Interviewer: The target is a bacterial DNA-binding transcriptional regulator of the PadR family.

Its sequence: MENNDAVQSILSELRRGVIVIAVLSQLKEEQYGYSLLKRLADQGFEMDQGTLYPLLRRLESQGLLQSIWRIEDDAHPRRYYVISSAGTDALVRLMNEWNQIVGTVQKML

The starting nanobody, numbered sequentially like the target: DVQLVESGGGSVQAGGSLRLSCAASGKTYSLDGMGWFRQAPGKEREGVAAGFLGVDVTYYADSVKGRFTVSLDNAENTVYLQMNSLKPEDTALYYCAAAFEFDGRELDPEDFDYWGQGTQVTVSS

Here is the predicted structure of the unmutated complex.
């Protein structure tokens, strides 16, 4: 029981290190929050709303993504997110670091 | 997390008015909407009114249209409910609610992620 809890905690830390890559990679085209959650979950990267929405707003405040309100059919508003040019540059750098970390760790194994 | 604190409830004669307010604190920057729900004894919780923090669109239950006005102060993360022409059937526990993302056309409580403790409104005939 306690070993399973400890391992789950460590796994959460690992996922947290790559969450920005996962989110930015899915925002090359506009997504609203729920559609992004589904896209991530469908690809095996599940997270709850309490993690995703604060992250999206933090990334927006850092200039790595943008959001805009759009009026859907029947005049219903919805907020969409999309990666910015700075976010695209950051994603390239993050992917390069990720690849280097993977290569380094694999040599250690 | 987000904490919601309601105020402004009380007792009033039919035809009177009350103004409810609800302040959100904590990680409020992640919220897109806030609104009001109510629950009378023996009844299900029902939506009253809701709106968006970033765009001027509001929704109302048919039973309160023309009598109640919801307003949101994005700078203070506060939602208000001005209740006019109150009726005894408006007697209920009124809850403030907040959502990361919501569809206000149905005023569905399942779309809301955070809830206040409620404030009592009692309308006597």
């Amino acid at each position: 029981m306690e070993n399973n809890d400890a391992v789950q905690s460590i796994l959460s830390e690992l996922r947290r290190g790559v969450i920005v890559i996962a989110v930015l990679s899915q925002l090359k085209e506009e997504q609203y929050g729920y559609s992004l959650l589904k896209r991530l979950a469908d690809q095996g990267f599940e997270m709850d709303q309490g993690t995703l929405y604060p992250l999206l707003r933090r990334l927006e405040s850092q200039g790595l993504l943008q959001s805009i309100w759009r009026i859907e059919d029947d005049a219903h508003p919805r907020r969409y997110y999309v990666i910015s040019s700075a976010g695209t540059d950051a994603l390239v750098r993050l992917m390069n670091e990720w690849n280097q970390i993977v290569g380094t760790v694999q040599k250690m194994l | 997390d987000v904490q919601l604190v309601e105020s402004g409830g009380g007792s009033v004669q039919a035809g009177g008015s009350l103004r409810l307010s609800c302040a959100a604190s904590g990680k409020t920057y992640s919220l897109d909407g806030m609104g009001w729900f109510r629950q009378a004894p023996g009844k299900e919780r029902e939506g009253v009114a809701a709106g968006f923090l970033g765009v001027d669109v509001t929704y109302y239950a048919d039973s309160v249209k023309g009598r109640f006005t919801v307003s949101l102060d994005n700078a203070e993360n506060t939602v208000y409910l001005q209740m006019n022409s109150l009726k005894p059937e408006d007697t209920a526990l009124y809850y403030c609610a907040a959502a990361f993302e919501f569809d206000g056309r149905e005023l569905d409580p399942e779309d809301f992620d955070y809830w206040g403790q409620g404030t009592q409104v009692t309308v006597s005939s």

Designer: All structures and outcomes here are computed predictions, untested by experiment.

Interviewer: The first trial puts leucine in place of the binder's Glu101, in CDR3. How does its affinity compare with the starting design's?

Designer: It is predicted to fall far short, so the start remains the incumbent. Glu101 hydrogen-bonds to the target's Tyr53 and the backbone of its Tyr34. Leucine's side chain can make neither bond, which may explain why no reliable pose emerges.

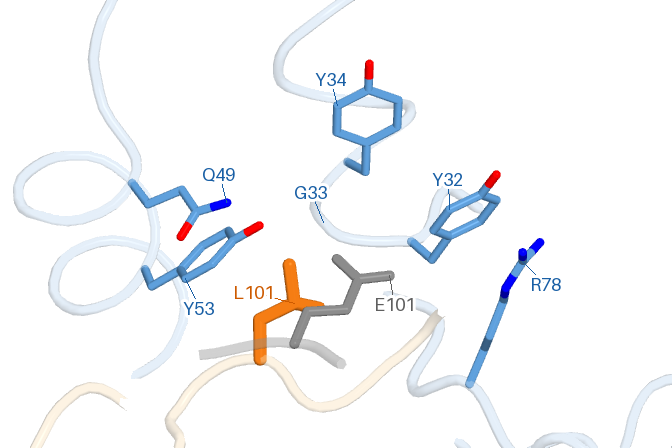
Leucine in place of Glu101 near target Tyr34 and Tyr53, with the old side chain gray, the new one orange and target residues blue. Only one of the repeated predictions is pictured each time, with dashes for its possible hydrogen bonds; the text goes by what most predictions agree on, which may be fewer bonds.

Interviewer: Characterise the outcome of isoleucine in place of Val55, in CDR2, with tyrosine in place of Phe100, in CDR3.

Designer: Improved predicted binding, and this becomes the incumbent. Ile55 rests on the target's Trp69 and Pro77, as valine does, while Tyr100 keeps phenylalanine's contacts with Gln49, Gly50 and Tyr53. Slightly larger side chains may fit more snugly, but unchanged partners leave the source of the gain unclear.

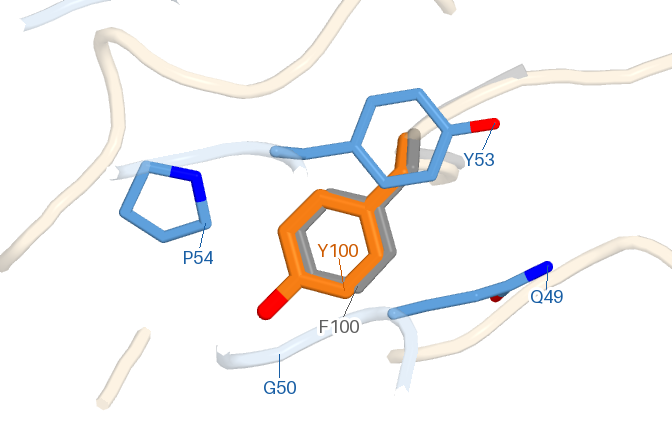
Tyrosine in place of Phe100, with target Gln49, Gly50, Tyr53 and Pro54.

Interviewer: Is binding enhanced by lysine in place of Tyr100 together with aspartate in place of Glu101?

Designer: No, it is predicted to be greatly diminished, with no dependable pose. Lysine lacks the flat ring that lies against the target's helix around Gly50. Aspartate keeps the charge but may be too short to reach the target's Tyr34 and Tyr53. Either could be responsible.

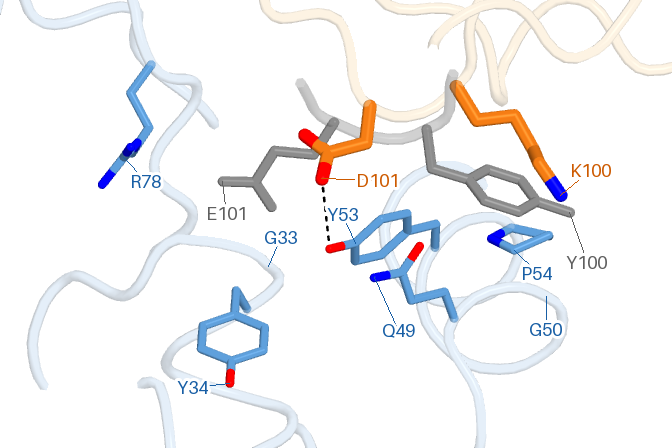
Lysine in place of Tyr100 and aspartate in place of Glu101, near target Tyr34, Gln49, Gly50 and Tyr53.

Interviewer: With tyrosine in place of Arg105, in CDR3, would the binder lose grip?

Designer: Yes, its modelled grip would loosen. Arg105 lies against the target's His76, close to the like-charged Arg78. Tyrosine removes that pairing and touches both Asp74 and His76, so the contacts do not explain the loss. Perhaps it matters that arginine can form a salt bridge with the target's Asp74, as in the starting design.

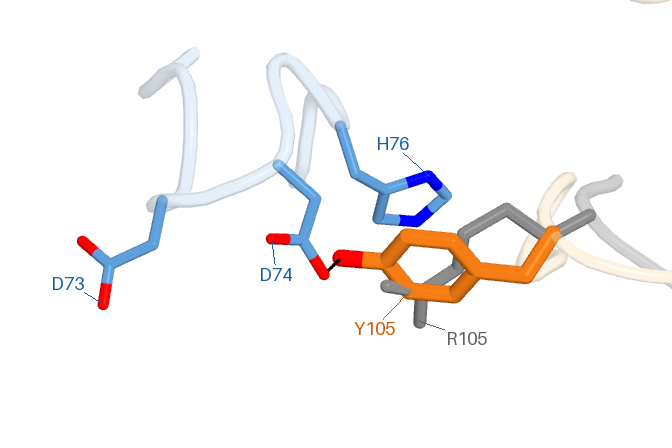
Tyrosine in place of Arg105, with target Asp73, Asp74 and His76.

Interviewer: How does serine in place of Tyr29, in CDR1, compare with the incumbent?

Designer: Its predicted affinity is a close match, and the incumbent stays. The ring's contact with the target's Pro54 disappears, but the backbone hydrogen bond to Arg57 survives. That bond needs no particular side chain, and the ring appears to add little.

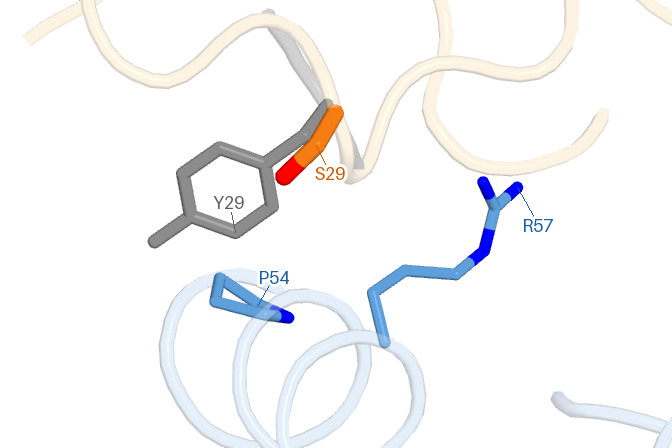
Serine in place of Tyr29, with target Pro54 and Arg57.

Interviewer: What is the outcome of lysine in place of Leu31, also in CDR1?

Designer: Impaired binding, by prediction. Leucine only grazes the target's Arg57, and lysine makes no lasting contact. Elsewhere, the binder's Phe102 gains a backbone hydrogen bond to His76, but its Tyr29, Tyr100 and Asp103 lose contact with the target's Pro54, Gly50 and His76, respectively. Such scattered changes suggest that leucine helps hold the loops in position.

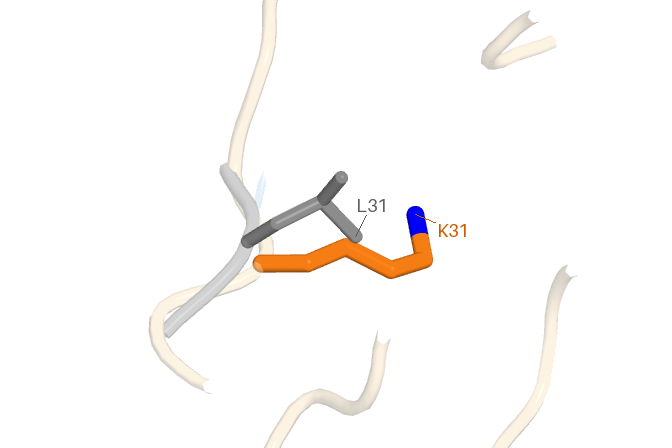
Lysine in place of Leu31, with no target residue near enough to draw.

Interviewer: Does asparagine in place of Ser30, in CDR1, with serine in place of Gly54, in CDR2, enhance binding?

Designer: No, predicted binding drops sharply. Asn30 still sits against the target's Tyr53 and Pro54. The binder's Gly54 has a backbone hydrogen bond to the target's Trp69, whereas serine merely brushes Trp69 and Arg79. The lost bond or crowding by asparagine could be to blame, and this pair cannot separate them.

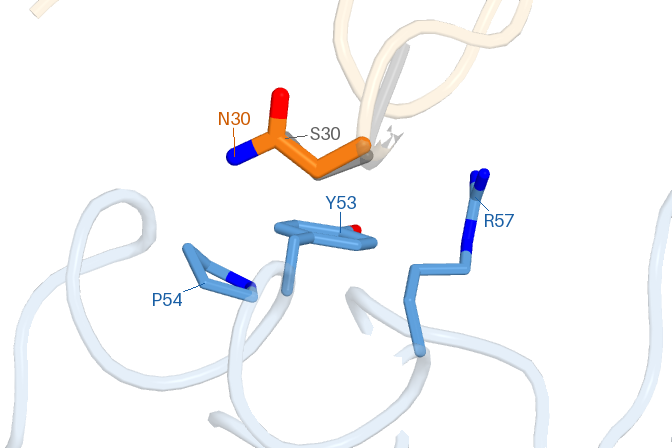
Asparagine in place of Ser30, with target Tyr53, Pro54 and Arg57.

Interviewer: Would tyrosine in place of Glu101 cost the binder grip?

Designer: Yes, its grip is expected to loosen. The new ring touches the target's Tyr53, but the hydrogen bonds to Tyr53 and the Tyr34 backbone are gone. Taken with the leucine result, this suggests that packing cannot substitute for a well-placed carboxylate here.

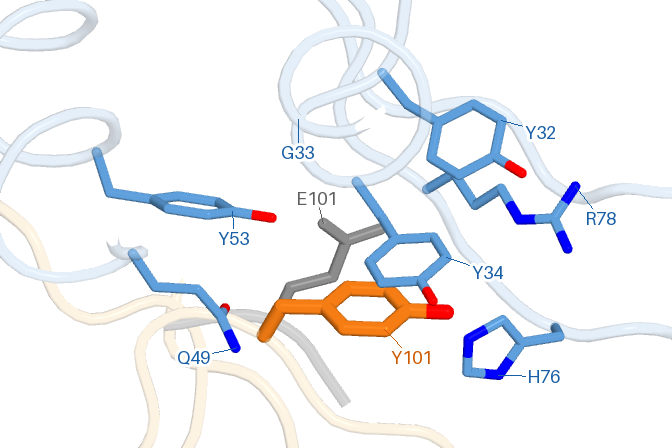
Tyrosine in place of Glu101, near target Gly33, Tyr34 and Tyr53.

Interviewer: Where does asparagine in place of Tyr29, with glutamate in place of Tyr100, stand against the incumbent?

Designer: Far below it in predicted affinity, with no trustworthy pose. Both rings go, one from the target's Pro54 and the other from Gln49, Gly50 and Tyr53. Since position 29 tolerates serine, I suspect the charge replacing the ring at 100, although asparagine is not tested alone.

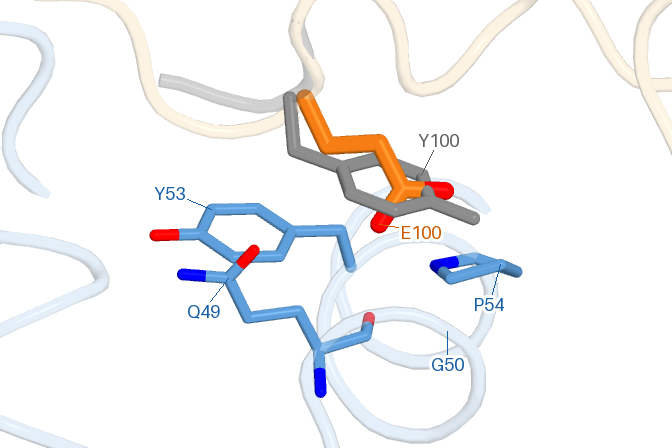
Glutamate in place of Tyr100, laid onto the earlier design's pose, with target Gln49, Gly50, Tyr53 and Pro54.

Interviewer: Characterise histidine in place of Tyr59, in CDR2, combined with threonine in place of Asp103, in CDR3.

Designer: Weaker modelled binding. Tyr59 hydrogen-bonds to the target's His76, and Asp103 leans on that same residue. The shorter histidine only skims Ala75 and Pro77, while threonine scarcely reaches Arg78. The binder's Arg105 also leaves His76 and Arg78. Its Gly104 gains a backbone hydrogen bond to His76, apparently too little compensation.

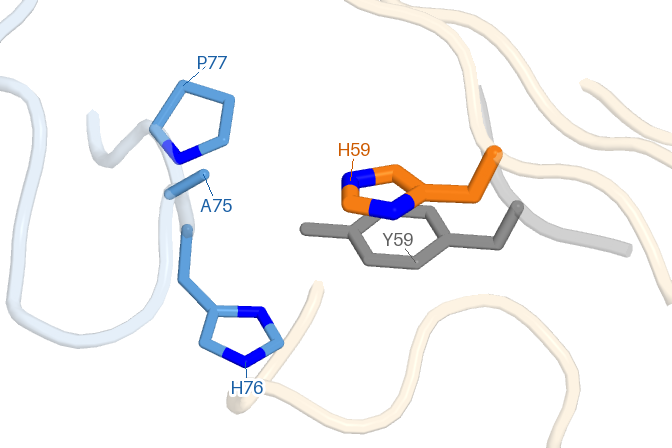
Histidine in place of Tyr59, with target Ala75, His76 and Pro77.

Interviewer: Is binding enhanced by tryptophan in place of Ile55 with serine in place of Tyr100?

Designer: No, it is greatly diminished in the prediction, and the pose is uncertain. Tryptophan may be too bulky for isoleucine's spot on the target's Trp69 and Pro77, while serine is probably too small to cover Gln49, Gly50 and Tyr53. Their separate effects are unknown.

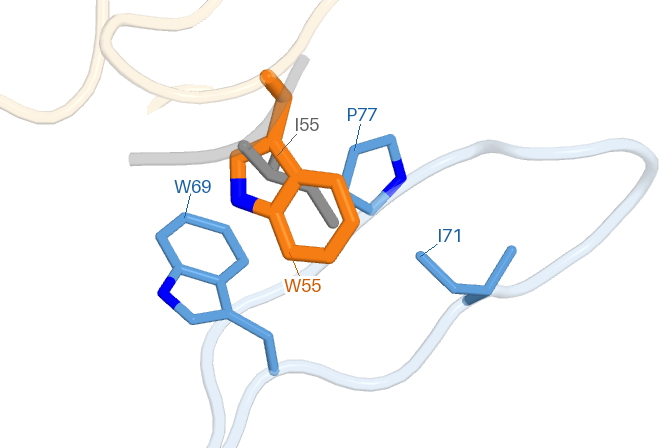
Tryptophan in place of Ile55, with target Trp69, Ile71 and Pro77.

Interviewer: Would the grip loosen with leucine in place of Phe52, in CDR2, and aspartate in place of Tyr100?

Designer: Yes, severely, according to the prediction, which finds no convincing pose. Phe52 lies on the target's Trp69 and Pro77, and Tyr100 on the helix around Gly50. The pair removes an aromatic ring from each patch, so either loss might account for it.

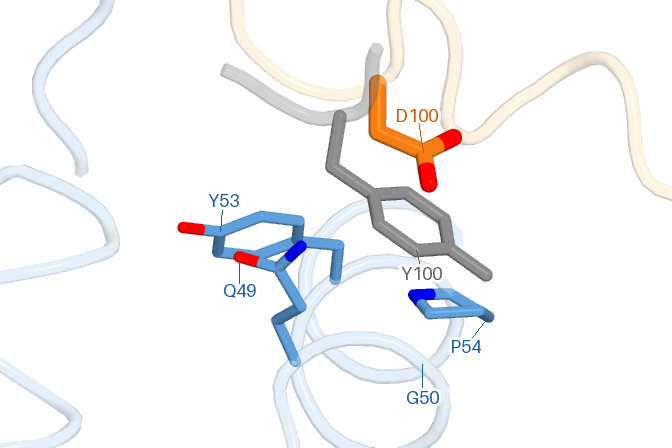
Aspartate in place of Tyr100, with target Gln49, Gly50, Tyr53 and Pro54.

Interviewer: How does alanine in place of Ser30, with glutamate in place of Gly54, compare with the incumbent?

Designer: It is predicted to outperform it, and both replacements carry forward. Ala30 keeps serine's contacts with the target's Tyr53 and Pro54, and the binder's Tyr100 now reaches Pro54 too. Where glycine offers a backbone bond to Trp69, Glu54 hydrogen-bonds to Trp69 and adds salt bridges with the target's Arg57 and Arg79. That charge pairing is a plausible cause, but alanine may contribute by suiting its two nonpolar neighbours.

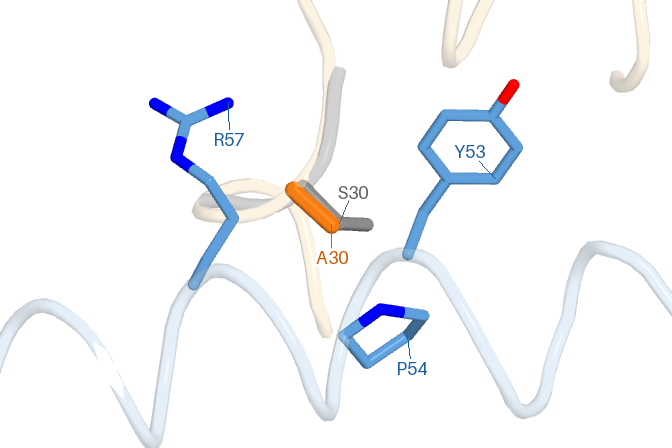
Alanine in place of Ser30, with target Tyr53, Pro54 and Arg57.

Interviewer: What outcome follows from aspartate in place of Tyr100 with lysine in place of Arg105?

Designer: Heavily impaired predicted binding, without a credible pose. In this incumbent, Arg105 touches the target's His76 and forms a salt bridge with Asp74. Lysine retains the charge, whereas aspartate gives up a ring spanning Gln49, Gly50, Tyr53 and Pro54. That seems the larger disruption, though neither replacement is isolated.

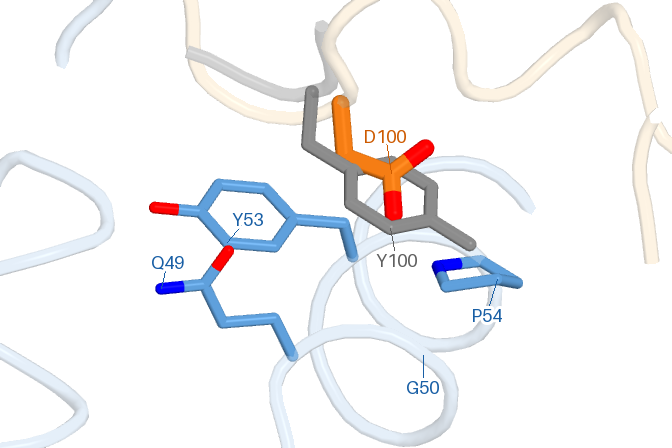
Aspartate in place of Tyr100, laid onto the earlier design's pose, with target Gln49, Gly50, Tyr53 and Pro54.

Interviewer: Does asparagine in place of Asp113, in CDR3, enhance binding?

Designer: Yes, predicted binding is enhanced, making this the incumbent. Aspartate hardly meets the target's Gln49, but asparagine hydrogen-bonds to it. An amide of nearly the same size can donate as well as accept hydrogen bonds, which probably suits the neutral glutamine better.

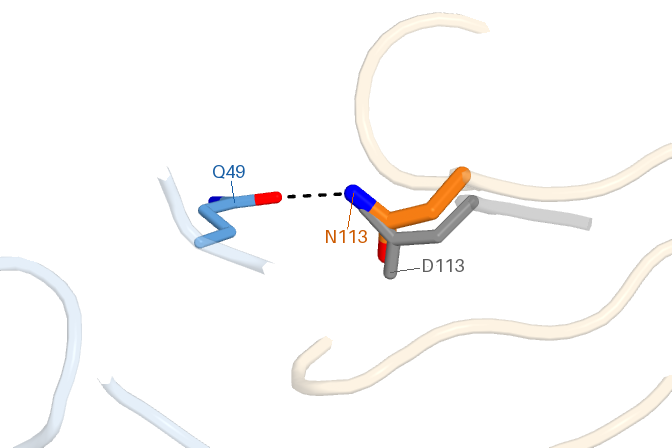
Asparagine in place of Asp113, with target Gln49.

Interviewer: Would the binder lose grip with tyrosine in place of Phe52?

Designer: No, its computed grip stays about the same, so phenylalanine is kept. Both rings rest on the target's Trp69 and Pro77, and the added hydroxyl finds no new partner.

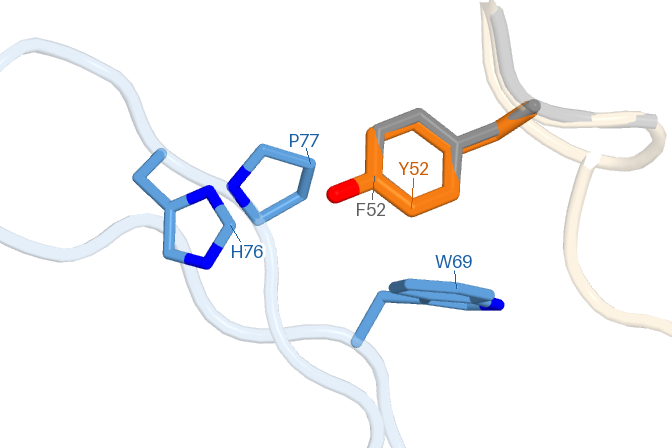
Tyrosine in place of Phe52, with target Trp69, His76 and Pro77.

Interviewer: Which design is best overall?

Designer: The one carrying Ala30, Glu54, Ile55, Tyr100 and Asn113. It is predicted to bind far better than the start, with a confidently modelled interface.

Its sequence: DVQLVESGGGSVQAGGSLRLSCAASGKTYALDGMGWFRQAPGKEREGVAAGFLEIDVTYYADSVKGRFTVSLDNAENTVYLQMNSLKPEDTALYYCAAAYEFDGRELDPEDFNYWGQGTQVTVSS

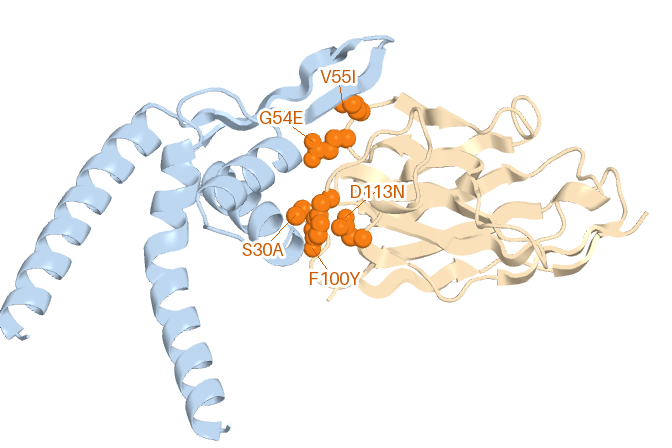
The final complex, with the target pale blue, the binder pale orange and side chains that differ from the start as orange spheres.

Interviewer: What does this target want from a binder?

Designer: Against its helices, the predictions favor an aromatic ring at binder position 100, small alanine at 30, and glutamate at 101 to hydrogen-bond with the target's Tyr53 and the backbone of Gly33 and Tyr34. They prefer a neutral amide at 113, facing Gln49.

On the target's strands, they favor nonpolar cover for Trp69 and Pro77, supplied by a ring at binder position 52, Ile55 and Val57. The binder's acidic Asp32 and Glu54 complement the target's Arg57 and Arg79, while its Tyr59, Asp103 and Arg105 surround His76. Position 29 seems to work mainly through its backbone.

The predictions argue against giving up the binder's Glu101, putting lysine at 31 or tyrosine at 105, and disturbing the contacts around the target's His76. They also discourage charged or small polar residues at 100: every such variant fares far worse, though each carries a second replacement.